# Editing a minibinder against a Comamonadaceae glutathione peroxidase

The surface this binder covers is made of strands and neighbouring loops on a glutathione peroxidase from Comamonadaceae. It mixes nonpolar side chains with charged ones, many of them lysines and arginines.

The target sequence, which may be one domain of the protein: MTEATPTPPLPDHLSIDPRSPHHVAAVFEHDIGIRFNDKERADVEEYCISEGWIKVPAGKTLDRKGKPLLIKLKGKVEAFYR

The starting binder, 64 residues long: SDAMSDDEVLRIFSQAYEQMKRLLNSEQQQQQQQKVIVDGYEFPREMYDDIIYALKQLLRRLQQ

Modelled complex:
């Protein structure tokens, strides 16, 4: 049973990690793009538009818990639905 | 599609390691520095051990 619902606005702060307090499951029902400094990136795992940063994995590098090591990159962030 | 290659991680993290080592060795003279920036990537001083761990992973990968 599916009712027509509006697509939620993309939040200011969003994480793909379901354990994060910034994870908003409803937005991931849609295809999301991220532009960083006017160029689209596919490796963004977390962003904050108001603070102006993204977090991306450092290649194949793992943290001490065996998860991808994330690093912050400051700049202009835009999020959009395709 | 991939943001960082192993070569890029090695270069950036090596520079971050050296800059952060200098920062920590001179901390009493530069109390306001709490992070290192390399090519726009930010490394807070709390990441020092993670940087070392990352560099060790890269070394092990190259020795295979």
């Amino acid at each position: 049973m599916t009712e027509a619902t509006p697509t939620p606005p993309l939040p200011d702060h969003l994480s793909i990690d379901p354990r994060s307090p910034h994870h908003v499951a409803a937005v991931f029902e849609h295809d999301i793009g991220i532009r960083f400094n006017d160029k689209e990136r596919a490796d963004v795992e977390e962003y904050c538009i108001s603070e102006g940063w993204i977090k991306v994995p450092a290649g194949k590098t793992l943290d001490r818990k065996g998860k991808p090591l994330l690093i912050k990159l400051k700049g202009k962030v835009e999020a959009f639905y395709r | 599609s991939d943001a960082m290659s192993d070569d890029e991680v090695l270069r950036i993290f090596s520079q971050a390691y050296e800059q952060m080592k200098r920062l920590l060795n001179s901390e009493q003279q530069q109390q306001q520095q709490q992070k290192v920036i390399v090519d726009g990537y930010e490394f807070p001083r709390e990441m020092y051990d993670d940087i070392i761990y990352a560099l060790k992973q890269l070394l092990r990968r190259l020795q295979q």

All structures and binding effects described here are computed, and none has been measured.

At the start, the binder's Met4, Val9 and Phe13 together cover target Ala58, Leu69 and Ile71. Its second strand runs beside target residues 71 to 74, and its second helix lies along the loop carrying target Leu62, Asp63 and Arg64. Each step edits the working design, meaning the best one so far.

1. Q: Does D49E/D50W hurt binding? A: Yes, predicted binding is far worse. In the binder's second helix, Asp49 rests against target Arg64 and Asp50 against target Leu69. The variant cannot be placed reliably, so its contacts are unknown. Glutamate keeps the charge, whereas tryptophan removes one and adds much bulk, so crowding is plausible, but neither edit is tested alone. The starting design stays.

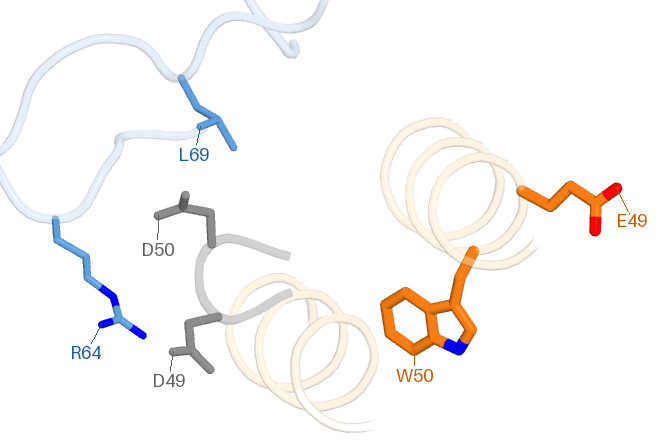
D49E/D50W laid onto the earlier pose, with old side chains gray, new ones orange, and target Arg64 and Leu69 blue. Only one of the repeated predictions is pictured each time, with dashes for its possible hydrogen bonds; the text follows the consensus of the predictions, so the two can differ.

2. Q: Which binds more tightly, the M4W/F43M variant or the working design? A: The working design, by a wide predicted margin. Binder Met4, in the opening loop, sits against target Ile71, which Phe43 of the binder's second strand only grazes. No trustworthy arrangement emerges for the variant. A rigid ring may fit poorly where flexible methionine sits, though losing Phe43 could also matter.

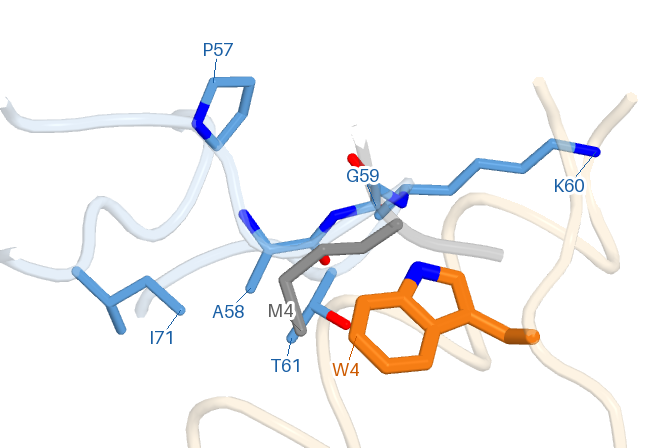
M4W overlaid on the earlier pose, with target Pro57 through Thr61 and Ile71.

3. Q: Does M4Y/V9Q compromise binding relative to the working design? A: Yes, it is predicted to, and the pair is dropped. Binder Met4 covers target Ile71, and Val9 in the first helix covers target Ala58. Both edits bring polar groups to nonpolar contacts, which may be the cost, but the variant's placement is too uncertain to say.

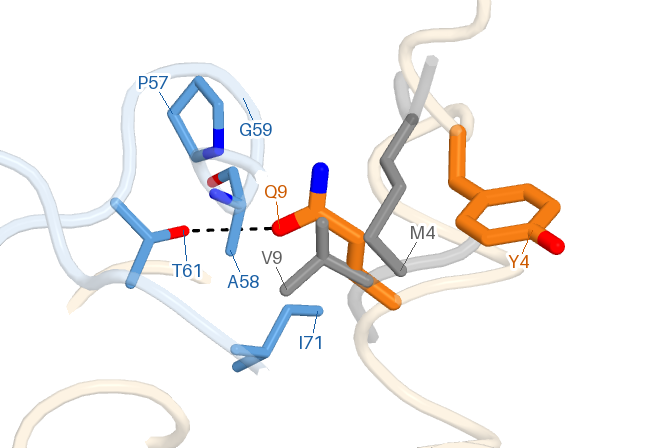
M4Y/V9Q near target Pro57, Ala58, Gly59, Thr61 and Ile71.

4. Q: Is binding preserved, improved or reduced following F13L? A: Improved, in the prediction, and F13L joins the working design. Phe13 in the binder's first helix lies against target Ala58, Leu69 and Ile71, while leucine only brushes Leu69. Binder Asp50, however, now meets target Asp63 and Arg64 and hydrogen-bonds to the Arg64 backbone. A smaller, still nonpolar side chain may let the second helix settle against that loop.

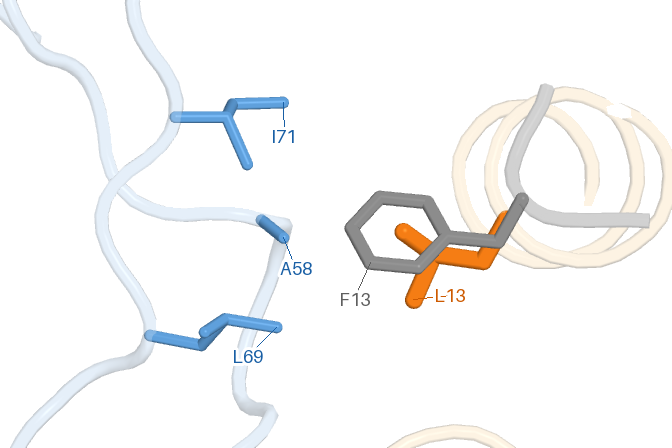
F13L beside target Ala58, Leu69 and Ile71.

5. Q: Can you tell whether V9Q damages the interface? A: Yes, binding is expected to suffer, so valine stays. Binder Gln9 keeps valine's contact with target Ala58 and adds a hydrogen bond to target Thr61. Further hydrogen bonds link binder Gly40 to target Lys74 and binder Arg61 to target Thr61, but binder Ala54 leaves Thr61. Polar groups must shed water to pair up, so the new bonds may not repay the lost packing.

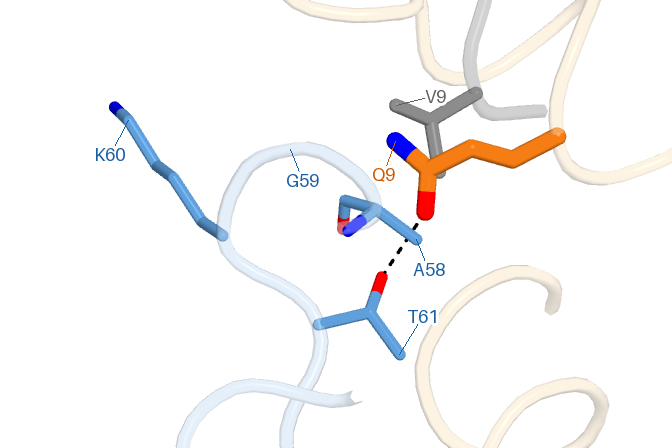
V9Q with target Ala58, Gly59, Lys60 and Thr61.

6. Q: Does L58F hurt binding? A: Yes, computed binding falls sharply, and the edit is discarded. Leu58 in the binder's second helix hardly reaches target Thr61. Phenylalanine presses against it, while binder Gln57 stops packing against target Leu62. The larger ring may shift how the helix sits, although these small contact changes do not fully explain so large a loss.

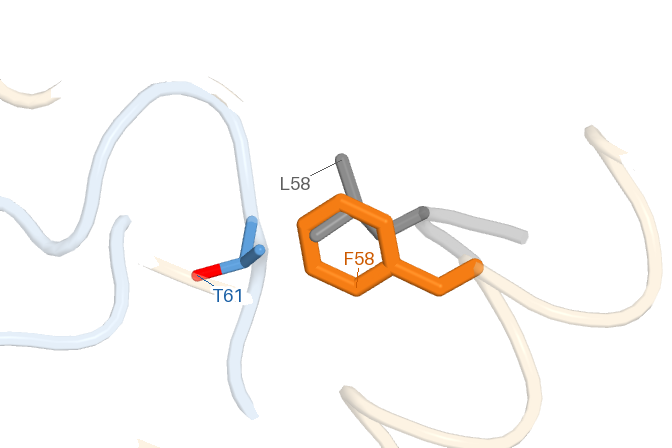
L58F next to target Thr61.

7. Q: Compare D49L/Q63N with the working design: which binds more tightly? A: The variant is predicted to, and both edits are carried forward. Binder Leu49 gives up aspartate's salt bridge to target Arg64 but still lies against that residue, perhaps suiting its hydrocarbon stem. Binder position 63, in the tail, has no lasting target contact before or after. Binder Leu13 now rests on target Leu69, while binder Gln57 lets go of target Leu62. The benefit cannot be assigned to either edit alone.

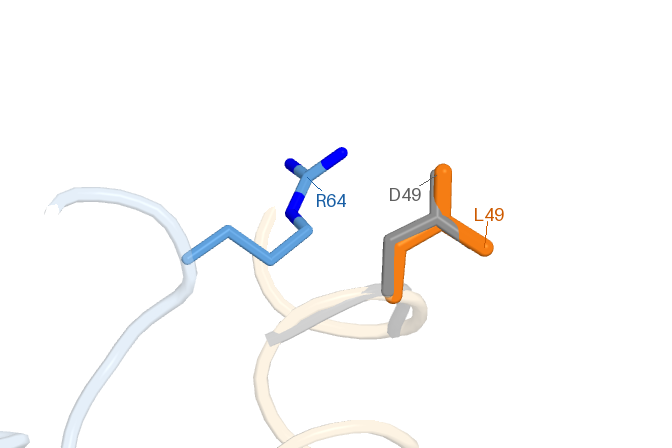
D49L beside target Arg64.

8. Q: Does E42D/L49R compromise binding? A: Yes, severely, according to the prediction. Binder Glu42 makes a backbone-to-backbone hydrogen bond with target Lys72, and binder Leu49 leans on target Arg64. The variant finds no convincing position. Arginine may repel Arg64, and aspartate generally favors strands less than glutamate does, so either edit could contribute.

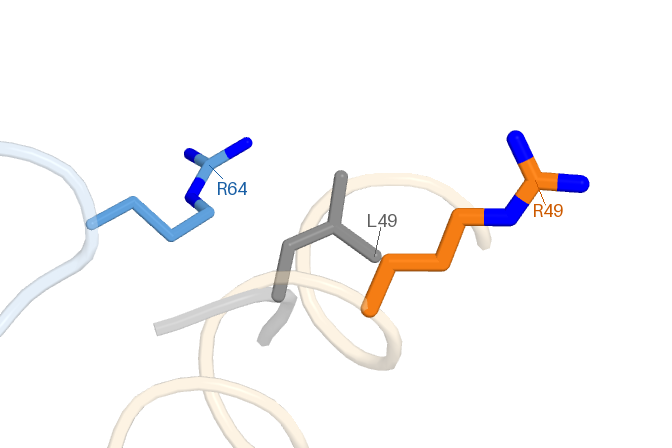
L49R superimposed on the earlier pose, with target Arg64.

9. Q: Is binding preserved, improved or reduced after E42L/R61L? A: Greatly reduced, as modelled. Binder position 42 loses its backbone bond to target Lys72, and binder position 61, in the second helix, loses its faint touch on target Lys60. Binder Leu13 also slips off target Leu69. Leucine has the same backbone groups as glutamate, so the missing bond suggests that the strand or the whole binder has moved.

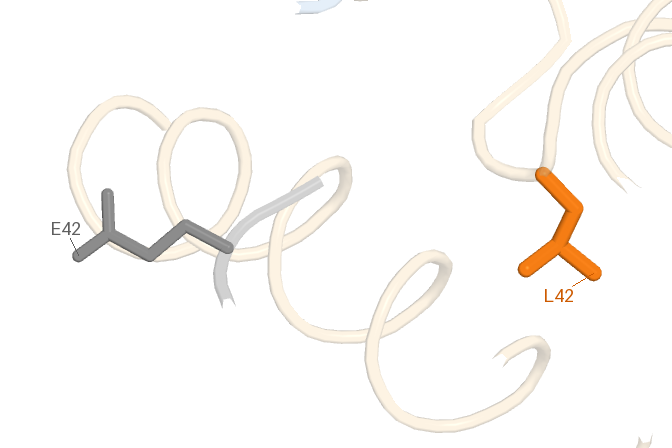
E42L with the old binder laid onto the new pose, and no target residue near enough to draw.

10. Q: Would you expect D2M to damage the interface? A: No, predicted binding holds about level, and the working design is unchanged. Asp2 in the binder's opening loop contacts target Arg41 and Ala42, hydrogen-bonding to the latter's backbone. Methionine merely skims target Asp43. Meanwhile binder Gln57 regains its packing and hydrogen bond with target Leu62, which may offset the loss.

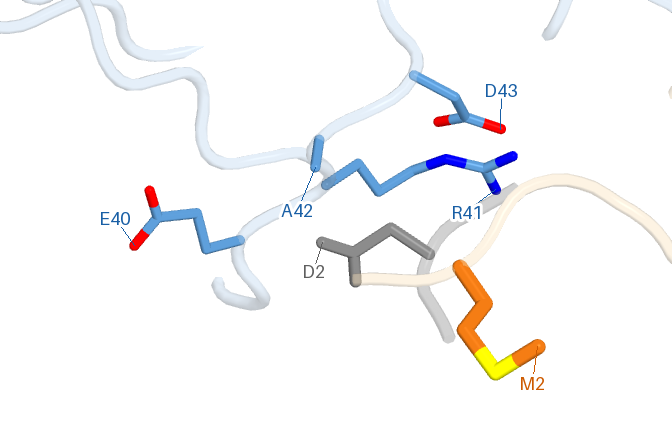
D2M near target Glu40, Arg41, Ala42 and Asp43.

11. Q: Does P44T hurt binding? A: Yes, modelled binding weakens, so proline stays. Neither residue keeps a target contact from this spot in the binder's second strand. Yet binder Met47 comes away from target Leu69, even as binder Gln57 gains a hydrogen bond to the backbone of target Leu62. Proline restricts the backbone and may help hold nearby Met47 in place.

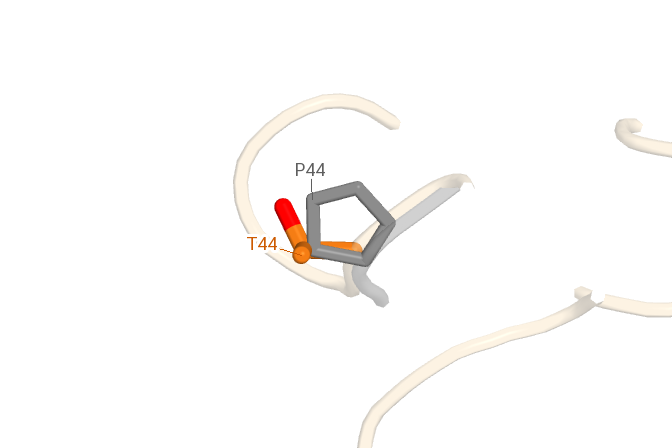
P44T, with no target residue within drawing distance.

12. Q: Which holds the target more tightly, D2W/L13H or the working design? A: The working design is predicted to, by far. Binder Trp2 lies against target Lys39, Glu40 and Arg41, giving up aspartate's bond to target Ala42. Binder His13 trades leucine's packing on target Leu69 for glancing contacts with Ala58, Leu69 and Ile71. Binder Asp50 also loses target Asp63, and binder Ala54 loses target Thr61. Polar histidine facing a nonpolar patch is a plausible cause, though tryptophan may share the blame.

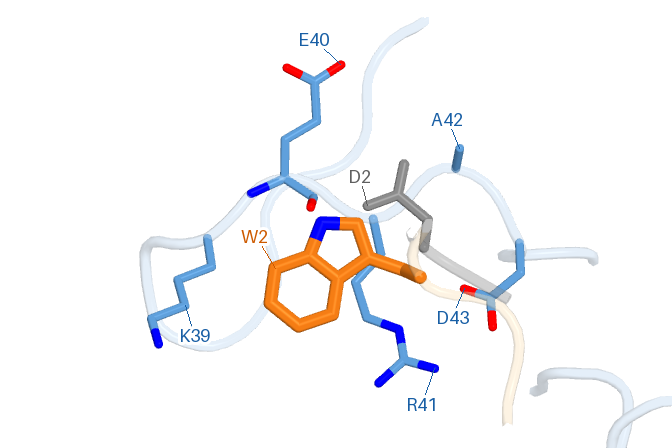
D2W alongside target Lys39 through Asp43.

13. Q: Does M4Y/Y53K compromise binding relative to the working design? A: Yes, the computed loss is large. Binder Met4 covers target Ile71, while Tyr53 in the second helix spans target Leu62, Asp63 and Arg64. The variant has no dependable placement. Lysine lacks tyrosine's broad face and would put a positive charge near Arg64. Another ring at position 4 accompanies a loss, but again with a second edit.

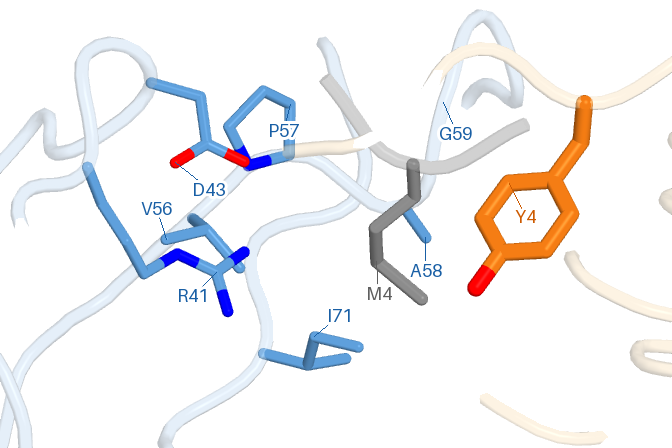
M4Y laid onto the earlier pose, with target residues including Val56, Pro57, Ala58 and Ile71.

14. Q: Is binding preserved, improved or reduced with Y41L/L58F? A: Predicted binding is much reduced. In the binder's second strand, Leu41 keeps tyrosine's contacts with target Ile71 and Leu73, but binder Met4 loses Ile71. Binder Phe58, like leucine, scarcely reaches target Thr61 here. L58F alone is very costly in step 6, so this result says little about Y41L.

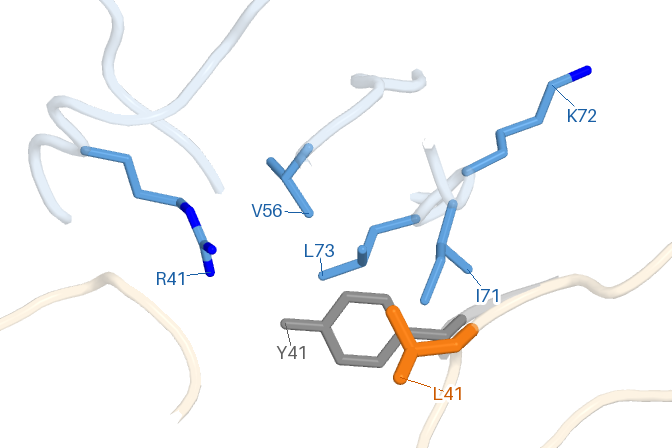
Y41L with target Arg41, Val56, Ile71, Lys72 and Leu73.

15. Q: Can you tell whether A3Y/D39T damages the interface? A: It is predicted to benefit binding, and both edits enter the working design. In the binder's opening loop, Ala3 only grazes target Asp43, whereas tyrosine lies against it. Binder loop position 39 stays at the fringe of target Leu73. The gain could come from tyrosine's added surface, from removing a charge near a nonpolar residue, or from both.

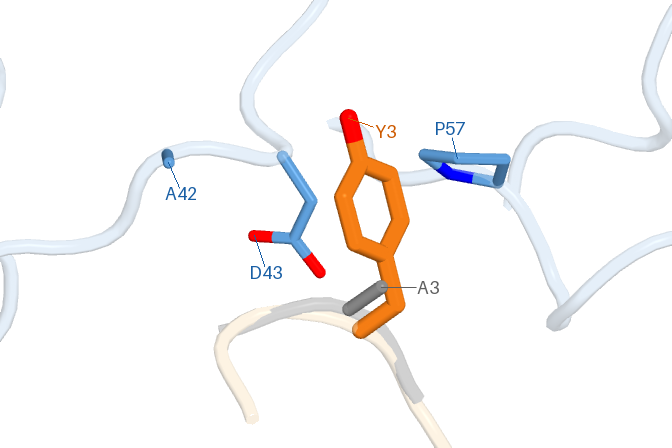
A3Y beside target Ala42, Asp43 and Pro57.

16. Q: Does D2N hurt binding? A: No, computed binding is essentially unchanged, and aspartate is kept. Binder Asp2 rests on target Ala42, while asparagine has no persistent partner. Together with step 10, this suggests that the contact contributes little.

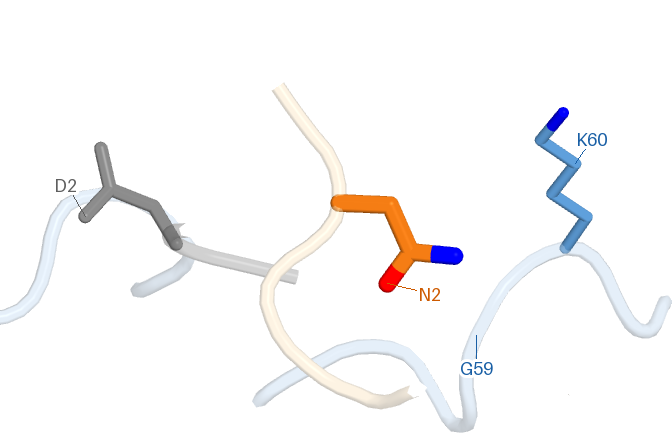
D2N with the old binder laid onto the new pose, showing target Gly59 and Lys60.

17. Q: Compare T39V/A54T with the working design: which binds more tightly? A: The working design, with a large predicted lead. Binder Thr39 lightly touches target Leu73, and Ala54 in the second helix sits against target Thr61. The variant cannot be positioned with confidence. Branched threonine may crowd that contact and is less suited to helices than alanine, but T39V cannot be excluded.

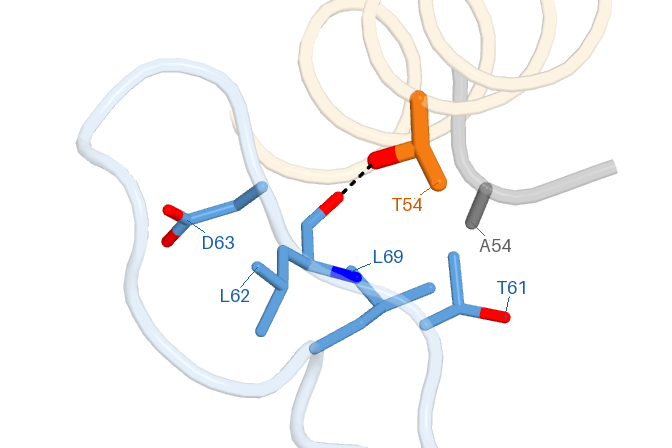
A54T near target Thr61, Leu62, Asp63 and Leu69.

The best design overall comes from step 15 and carries A3Y/F13L/D39T/D49L/Q63N. It is predicted to bind far better than the start, with a confidently modelled interface.

Its sequence: SDYMSDDEVLRILSQAYEQMKRLLNSEQQQQQQQKVIVTGYEFPREMYLDIIYALKQLLRRLNQ

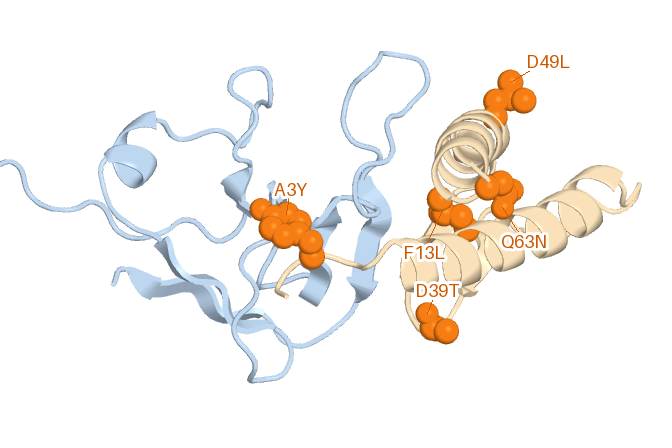
The final complex, with the target pale blue, the binder pale orange, and side chains that differ from the start as orange spheres.

The predictions favor a nonpolar cover for target Ala58, Leu69, Ile71 and Leu73, supplied by binder Met4, Val9, Leu13, Tyr41, Phe43 and Met47. Single edits support leucine over phenylalanine at binder position 13 and valine over glutamine at 9. Beside this patch, the favored design keeps the backbone bond from binder Glu42 to target Lys72, with binder Pro44 apparently giving indirect support.

Along the target loop from Thr61 to Arg64, the favored binder presents nonpolar Leu49, acidic Asp50, aromatic Tyr53, small Ala54 and polar Gln57. Asp50 forms a salt bridge with target Arg64 and a hydrogen bond to its backbone, while the Gln57 bond to target Leu62 seems dispensable. At the edge, binder Tyr3 covers target Asp43, and position 2 tolerates methionine or asparagine.

The predictions argue against phenylalanine at binder position 58 and threonine at 44. Less certainly, because these edits come in pairs, they also disfavor aromatic rings at 4 and 50, histidine at 13, positive charges at 49 and 53, a branched side chain at 54, and aspartate or leucine at 42.